Client: The target is the nickel-responsive regulator from Pseudomonadota.

Target sequence: MGAVERMTITMPAELAETLRQTVAGGEYASTSEVVREALRDWTRSRDTERRELEALRAAIKAGLDSGPGIPADQVFAELRARYAAKS

Starting minibinder: SEEIKELIKEALENGDGLEFPLENGATLVLSIDTELLKKLKKIVEEDPEFSSVSALIVDAIRQHLNQ

In silico complex, binder last:
């Protein structure tokens, strides 16, 4: 009853080549190991983003409970500009 | 979040990672825990950035390799 499901993933040739070269470079023992690490990193990154969003929502809520303040759209515009500089 | 990490680790240890050449790409076959798959499906459902679980996994790989 322990259930495992097979899924097939198609990826661009460039990405597949990079994956293969990373394993050949010796940093990982196999492509499966790279995929495992990629999912672990992705999960960690998402948990961090979620926590940052929760903190932001709490700050906005605290401002709204204090009465009229900086509009939410202004706060979101500042965040969008900050994250755009990140790439 | 720690539960998700443990489930991913178990699924990868019990599954196969295989590549099959294509003209313009490659195919990766994963054996994935049904519980992990349910969690990934929920994420895809709640986040319009991802169109499918497969797209999520490809994006995770791309992000990891492009660091």
């Amino acid at each position: 009853m322990g259930a495992v499901e097979r899924m097939t993933i198609t990826m661009p040739a460039e990405l597949a080549e990079t994956l293969r070269q990373t394993v050949a470079g010796g940093e990982y023992a196999s492509t499966s190991e790279v995929v495992r690490e990629a999912l672990r990193d992705w999960t960690r990154s998402r948990d961090t983003e979620r926590r940052e969003l929760e903190a932001l929502r709490a700050a906005i809520k605290a401002g709204l409970d204090s009465g009229p303040g900086i509009p939410a759209d202004q706060v979101f515009a500042e965040l969008r500009a900050r994250y755009a500089a990140k790439s | 979040s720690e539960e998700i990490k443990e489930l991913i680790k178990e699924a990868l240890e019990n599954g196969d990672g295989l590549e099959f050449p294509l003209e313009n790409g490659a195919t990766l076959v994963l054996s994935i825990d049904t519980e992990l798959l349910k969690k990934l499906k929920k994420i895809v459902e709640e986040d319009p950035e991802f169109s499918s679980v497969s797209a999520l996994i490809v994006d995770a790989i791309r992000q990891h390799l492009n660091q």

Consultant: Every structure and outcome here is a computed prediction, and none is an experimental measurement.

Client: The first step is K5Y in the binder. Does binding go up, go down or stay flat?

Consultant: Flat, by prediction. K5, in the first helix, only grazes target T43. Tyrosine rests against target R40, and binder Q67 gains contacts with target L15 and T18. These additions bring no clear advantage, so the starting design remains the baseline.

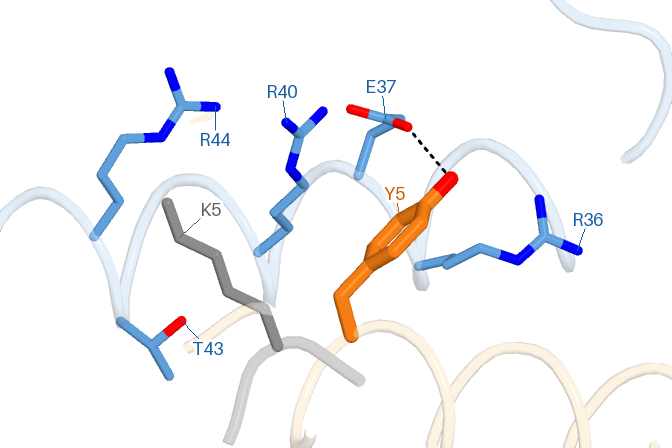
Binder K5Y, with the old side chain in gray, the new one in orange, and target residues including R40 and T43 in blue. The close-ups each come from a single predicted structure, whose polar contacts are dashed; a bond that most other predictions lack is treated as absent in the text.

Client: Does binding survive the binder substitution D47E intact?

Consultant: Yes, it is predicted to hold. This loop aspartate forms a salt bridge with target R46. The longer glutamate keeps both the charge and the bridge, and also lies against the arginine. The baseline keeps D47.

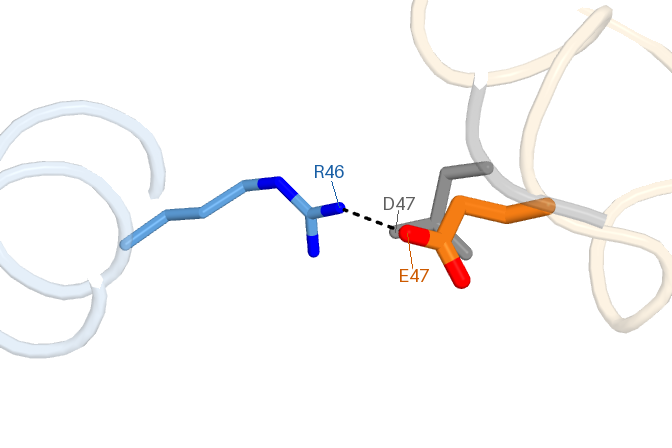
Binder D47E beside target R46.

Client: Should K5I be avoided?

Consultant: Not necessarily; it is modelled as neutral. Where lysine brushes target T43, isoleucine finds no lasting partner. A few contacts shift elsewhere, but with lysine, tyrosine and isoleucine faring alike, position 5 seems to contribute little. The baseline stands.

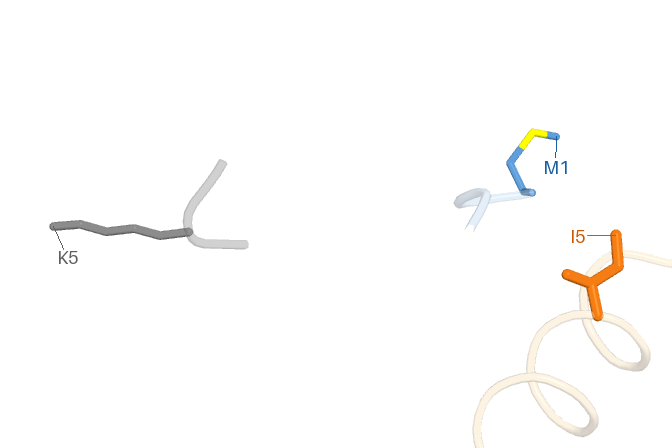
Binder K5I near target M1, with the old binder overlaid on the new pose.

Client: Briefly: S1A and binding?

Consultant: No predicted effect. The binder's first residue only skims target T43 and D47, and alanine makes no stable contact. The serine hydroxyl appears dispensable, and the baseline is unchanged.

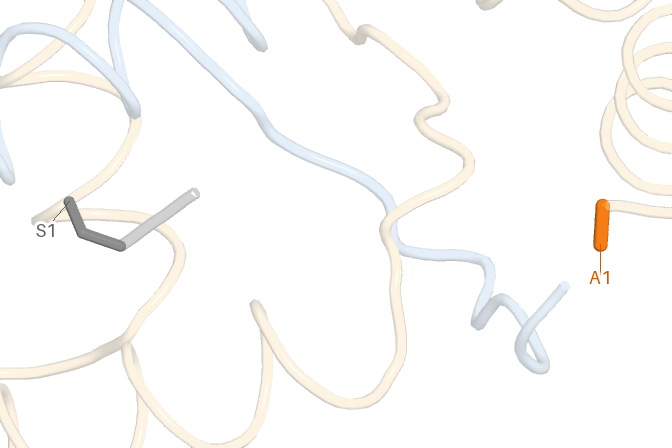
Binder S1A, with the old binder overlaid on the new pose and no target residue close enough to draw.

Client: How would binding shift if the binder took on E13N, L28P and L30G?

Consultant: It is expected to weaken, so none is kept. In the baseline, E13 in the first helix hardly reaches target R36. L28 and L30, in the second strand, make backbone hydrogen bonds with target I9 and M7, while their side chains meet target M11 and I9. The variant cannot be placed reliably, so its contacts are unknown. Proline lacks the amide hydrogen used in strand pairing, and glycine removes a hydrophobic side chain, making strand damage plausible, though no substitution is tested alone.

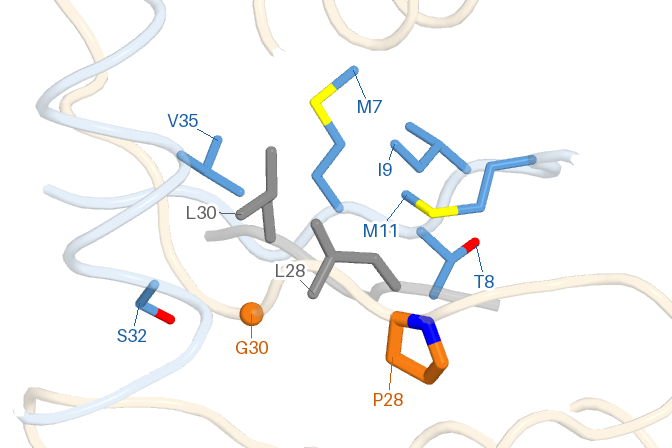
Binder L28P and L30G among target M7, I9, M11 and V35.

Client: Up, down or flat for binder D47L?

Consultant: Flat, as computed. Leucine gives up the salt bridge to target R46 but still leans against that side chain. The charge pair therefore seems optional, perhaps because water competes for such interactions. The baseline stays.

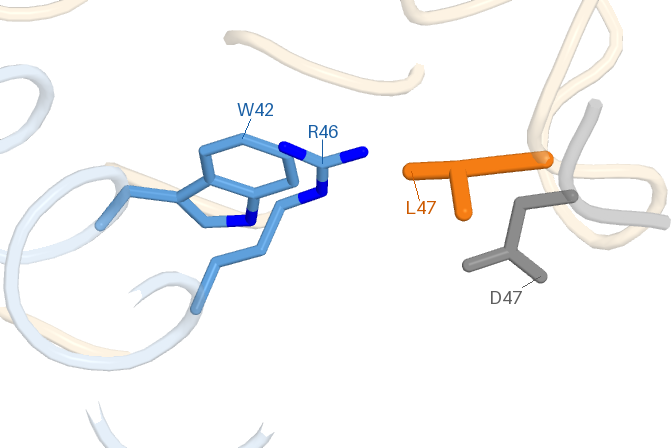
Binder D47L with target W42 and R46.

Client: Does binding come through I43V, D47H and I57L intact?

Consultant: Yes, predicted binding is about the same. In the second helix, the shorter V43 keeps target W42 but loses R46. Binder H47 replaces the salt bridge to that arginine with a hydrogen bond. In the third helix, L57 retains target M7 and I9 and adds L39. Both helical positions remain hydrophobic, which may explain the tolerance. None is carried forward.

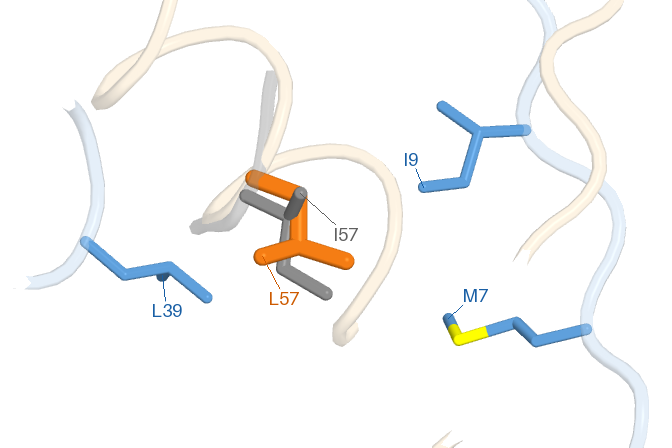
Binder I57L with target M7, I9 and L39.

Client: Should the combination of I32N, V53Y and L56F be avoided?

Consultant: Yes, predicted binding drops sharply. Baseline I32, in the second strand, pairs its backbone with target E5 and sits against E5 and M7. In the third helix, V53 meets target M7 and L56 meets target W42. The variant has no trustworthy bound arrangement. A polar asparagine and two bulky rings may disrupt this hydrophobic packing, but the blame cannot be divided. The baseline holds.

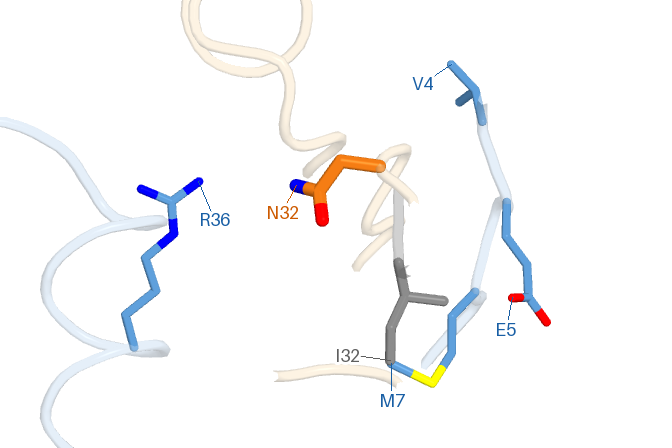
Binder I32N with target V4, E5, M7 and R36.

Client: In short, what do L12F, L18A and A26S do to binding?

Consultant: Nothing appreciable in the prediction. Position 12, in the first helix, trades target V35 and R36 for R6. Position 18, in the first strand, has no persistent target contact either way. S26 keeps the second strand's hydrogen bond to target M11, as one might expect of a bond between backbones. The baseline is retained.

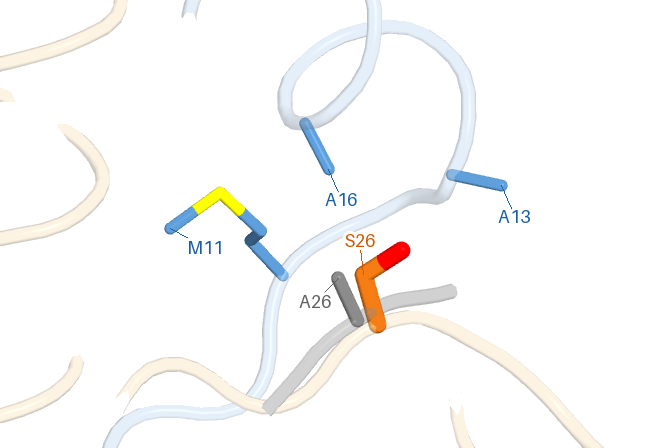
Binder A26S with target M11, A13 and A16.

Client: How would binding respond to T34K, S54P and A60Y?

Consultant: It would likely weaken, by prediction. K34, in the second helix, keeps the backbone pairing with target A3 and touches V4 and E5, but loses threonine's additional hydrogen bond to A3. In the third helix, P54 settles against target M7, which serine only grazes, and Y60 adds a hydrogen bond to the existing contact with target W42. These contacts don't readily explain the decline; proline's rigidity or tyrosine's bulk might. All three are dropped.

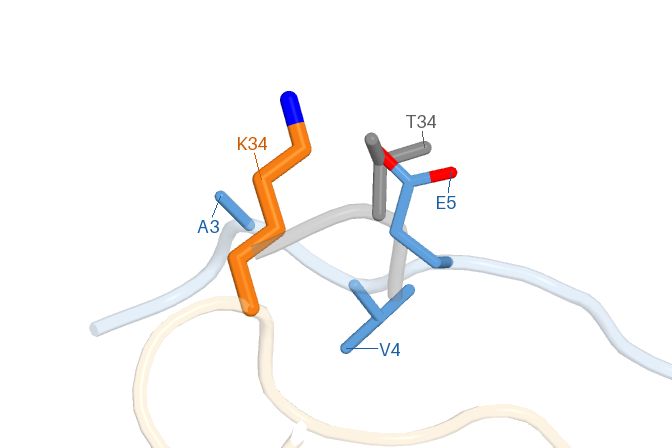
Binder T34K with target A3, V4 and E5, the old binder overlaid on the new pose.

Client: Is binding up, down or flat with S54I alone?

Consultant: Flat, according to the prediction. Like serine, isoleucine only skirts the target strand around M7 to I9, so its added hydrophobic surface apparently goes largely unused. The baseline keeps S54.

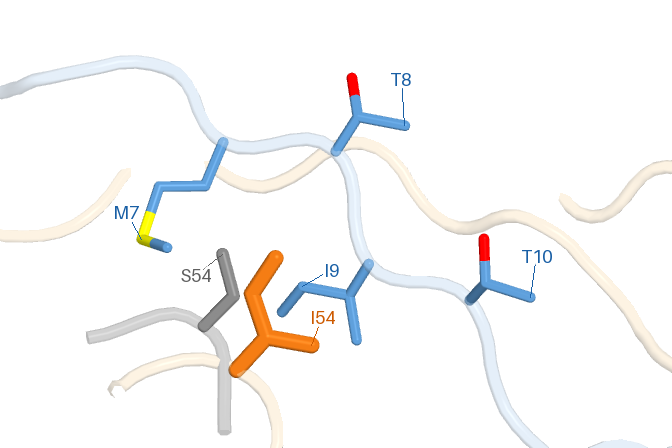
Binder S54I alongside target M7, T8, I9 and T10.

Client: Does binding survive T27V intact?

Consultant: Yes, and it is predicted to improve. Both residues lie against target T8 from the second strand. Valine swaps a hydroxyl for a methyl while keeping the branched shape that suits strands, which may favor packing here. Elsewhere, binder D16 gains a salt bridge with target R6, and binder L28 and L36 reach target T31 and L39, while binder I32 loses its packing against target E5. The benefit could therefore be partly indirect. T27V enters the baseline.

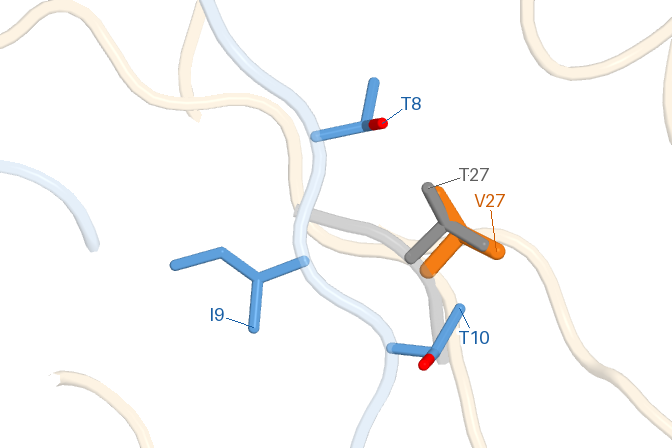
Binder T27V with target T8, I9 and T10.

Client: Should D16Y, F50I and V58R together be avoided?

Consultant: Yes, modelled binding drops. Loop residue 16 exchanges its salt bridge with target R6 for contact with S30. I50, also in a loop, still meets target W42, but without an aromatic ring. In the third helix, R58 engages target I9, M11 and the T10 backbone, which valine scarcely reaches. The lost charge pair, the lost ring or a new charge beside hydrophobic residues could each be responsible. The baseline takes none of them.

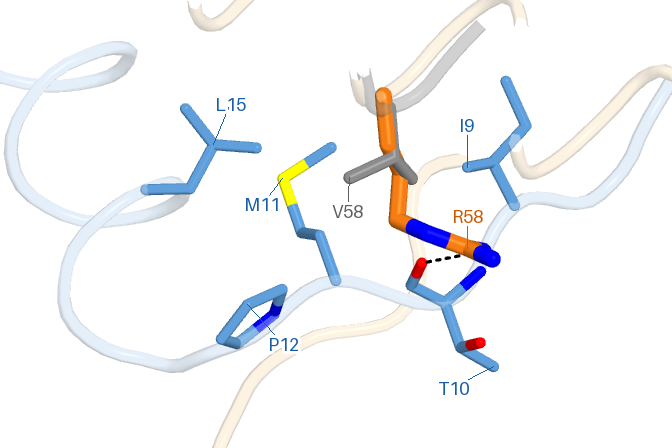
Binder V58R with target I9, T10, M11 and L15.

Client: Briefly: G15E, V29R and F50D, and binding?

Consultant: They impair it, in the prediction. Loop position 15 remains at the fringe of target R6. In the second strand, V29 rests against that arginine, whereas R29 only brushes target M7 and T8, possibly because like charges repel. D50 loses phenylalanine's contact with target W42, and a small acid is a poor replacement for a ring there. Either loss could matter, and the baseline is unchanged.

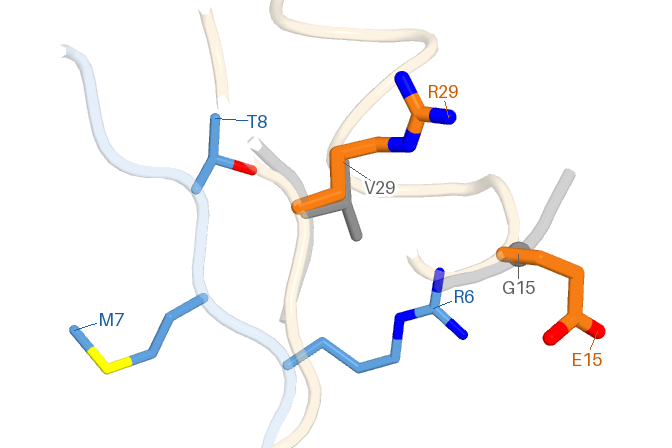
Binder V29R and G15E with target R6, M7 and T8.

Client: How would binding shift with E19I, I57S and H64Y?

Consultant: It is expected to strengthen. In the first strand, I19 stays against target R20 but forfeits glutamate's salt bridge. In the third helix, the small S57 keeps target I9 while losing M7 and L39. Further along, Y64 preserves histidine's hydrogen bond to target Y28 and its contacts with E37 and A38. It loses the hydrogen bond to target D41, but now presses against Y28, V34 and D41.

Elsewhere, the backbones of binder E13 and G15 bond to target R6, while binder D16 leaves that arginine for target S32. The larger ring may outweigh the losses, but no variant isolates it. All three substitutions join the baseline.

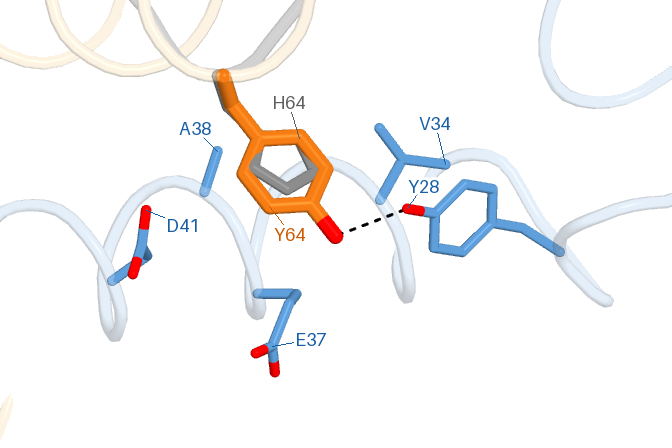
Binder H64Y with target Y28, V34, E37, A38 and D41.

Client: Up, down or flat for L28Q, D33L and K39A?

Consultant: Down, by a large predicted margin. Q28 keeps the backbone bond to target I9 and contacts with M11 and V35. It loses leucine's packing against target I9 and hydrogen bonds to T31 and S32 instead. L33, in the same strand, meets target G2, where aspartate only skims A3 and V4. In the second helix, A39 loses lysine's salt bridge to target D47 and most of its contact with T43. The binder's backbone bonds to target R6 and its salt bridge to target R36 also vanish. A polar amide in hydrophobic surroundings and the missing charge pairs are plausible costs, though they cannot be separated. None is adopted.

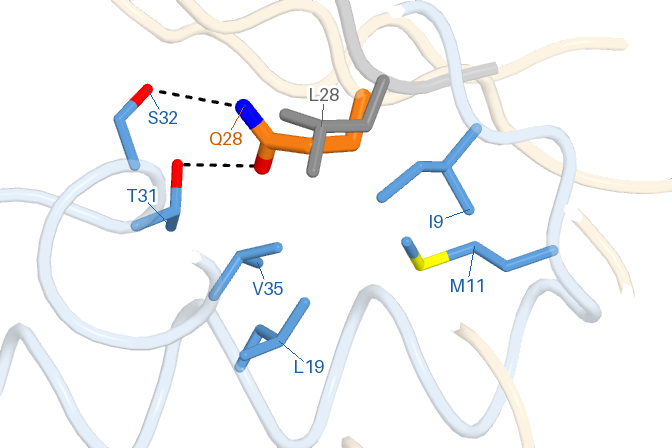
Binder L28Q with target I9, M11, T31, S32 and V35.

Client: Which design comes out best overall?

Consultant: The one carrying E19I, T27V, I57S and H64Y. Its predicted binding is far better than the starting design's, and its interface is modelled with confidence.

Its sequence is: SEEIKELIKEALENGDGLIFPLENGAVLVLSIDTELLKKLKKIVEEDPEFSSVSALSVDAIRQYLNQ

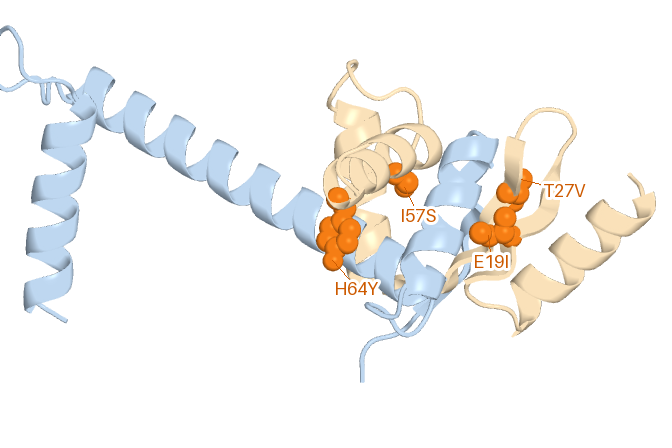
The whole final complex, with the target pale blue, the binder pale orange, and the side chains changed by E19I, T27V, I57S and H64Y as orange spheres.

Client: What does this target want from a binder?

Consultant: The predictions favor a binder that pairs its backbone with target A3 to M11, through positions 26, 28, 30, 32 and 34. Hydrophobic side chains at binder 28, 30 and 32 cover target M7, I9, M11 and V35. Valine is preferred to threonine at 27, the only gain traced to a single substitution.

They also favor hydrophobic cover for the target's helices. Binder I43, F50, L56 and A60 surround target W42, and binder I61 and L65 meet the patch around target L19. Tyrosine at 64 fits beside target Y28 and V34, at least in the company of binder I19 and S57. Binder positions 1, 5 and 47 tolerate the alternatives tried, and 54 accepts isoleucine.

The warnings all come from combined substitutions, so each is tentative. The predictions disfavor proline or glycine in the pairing strand, polar residues at binder 28 or 32, arginine at 29 or 58, and replacing F50. In the third helix, they favor keeping proline out of 54 and bulky rings out of 53, 56 and 60.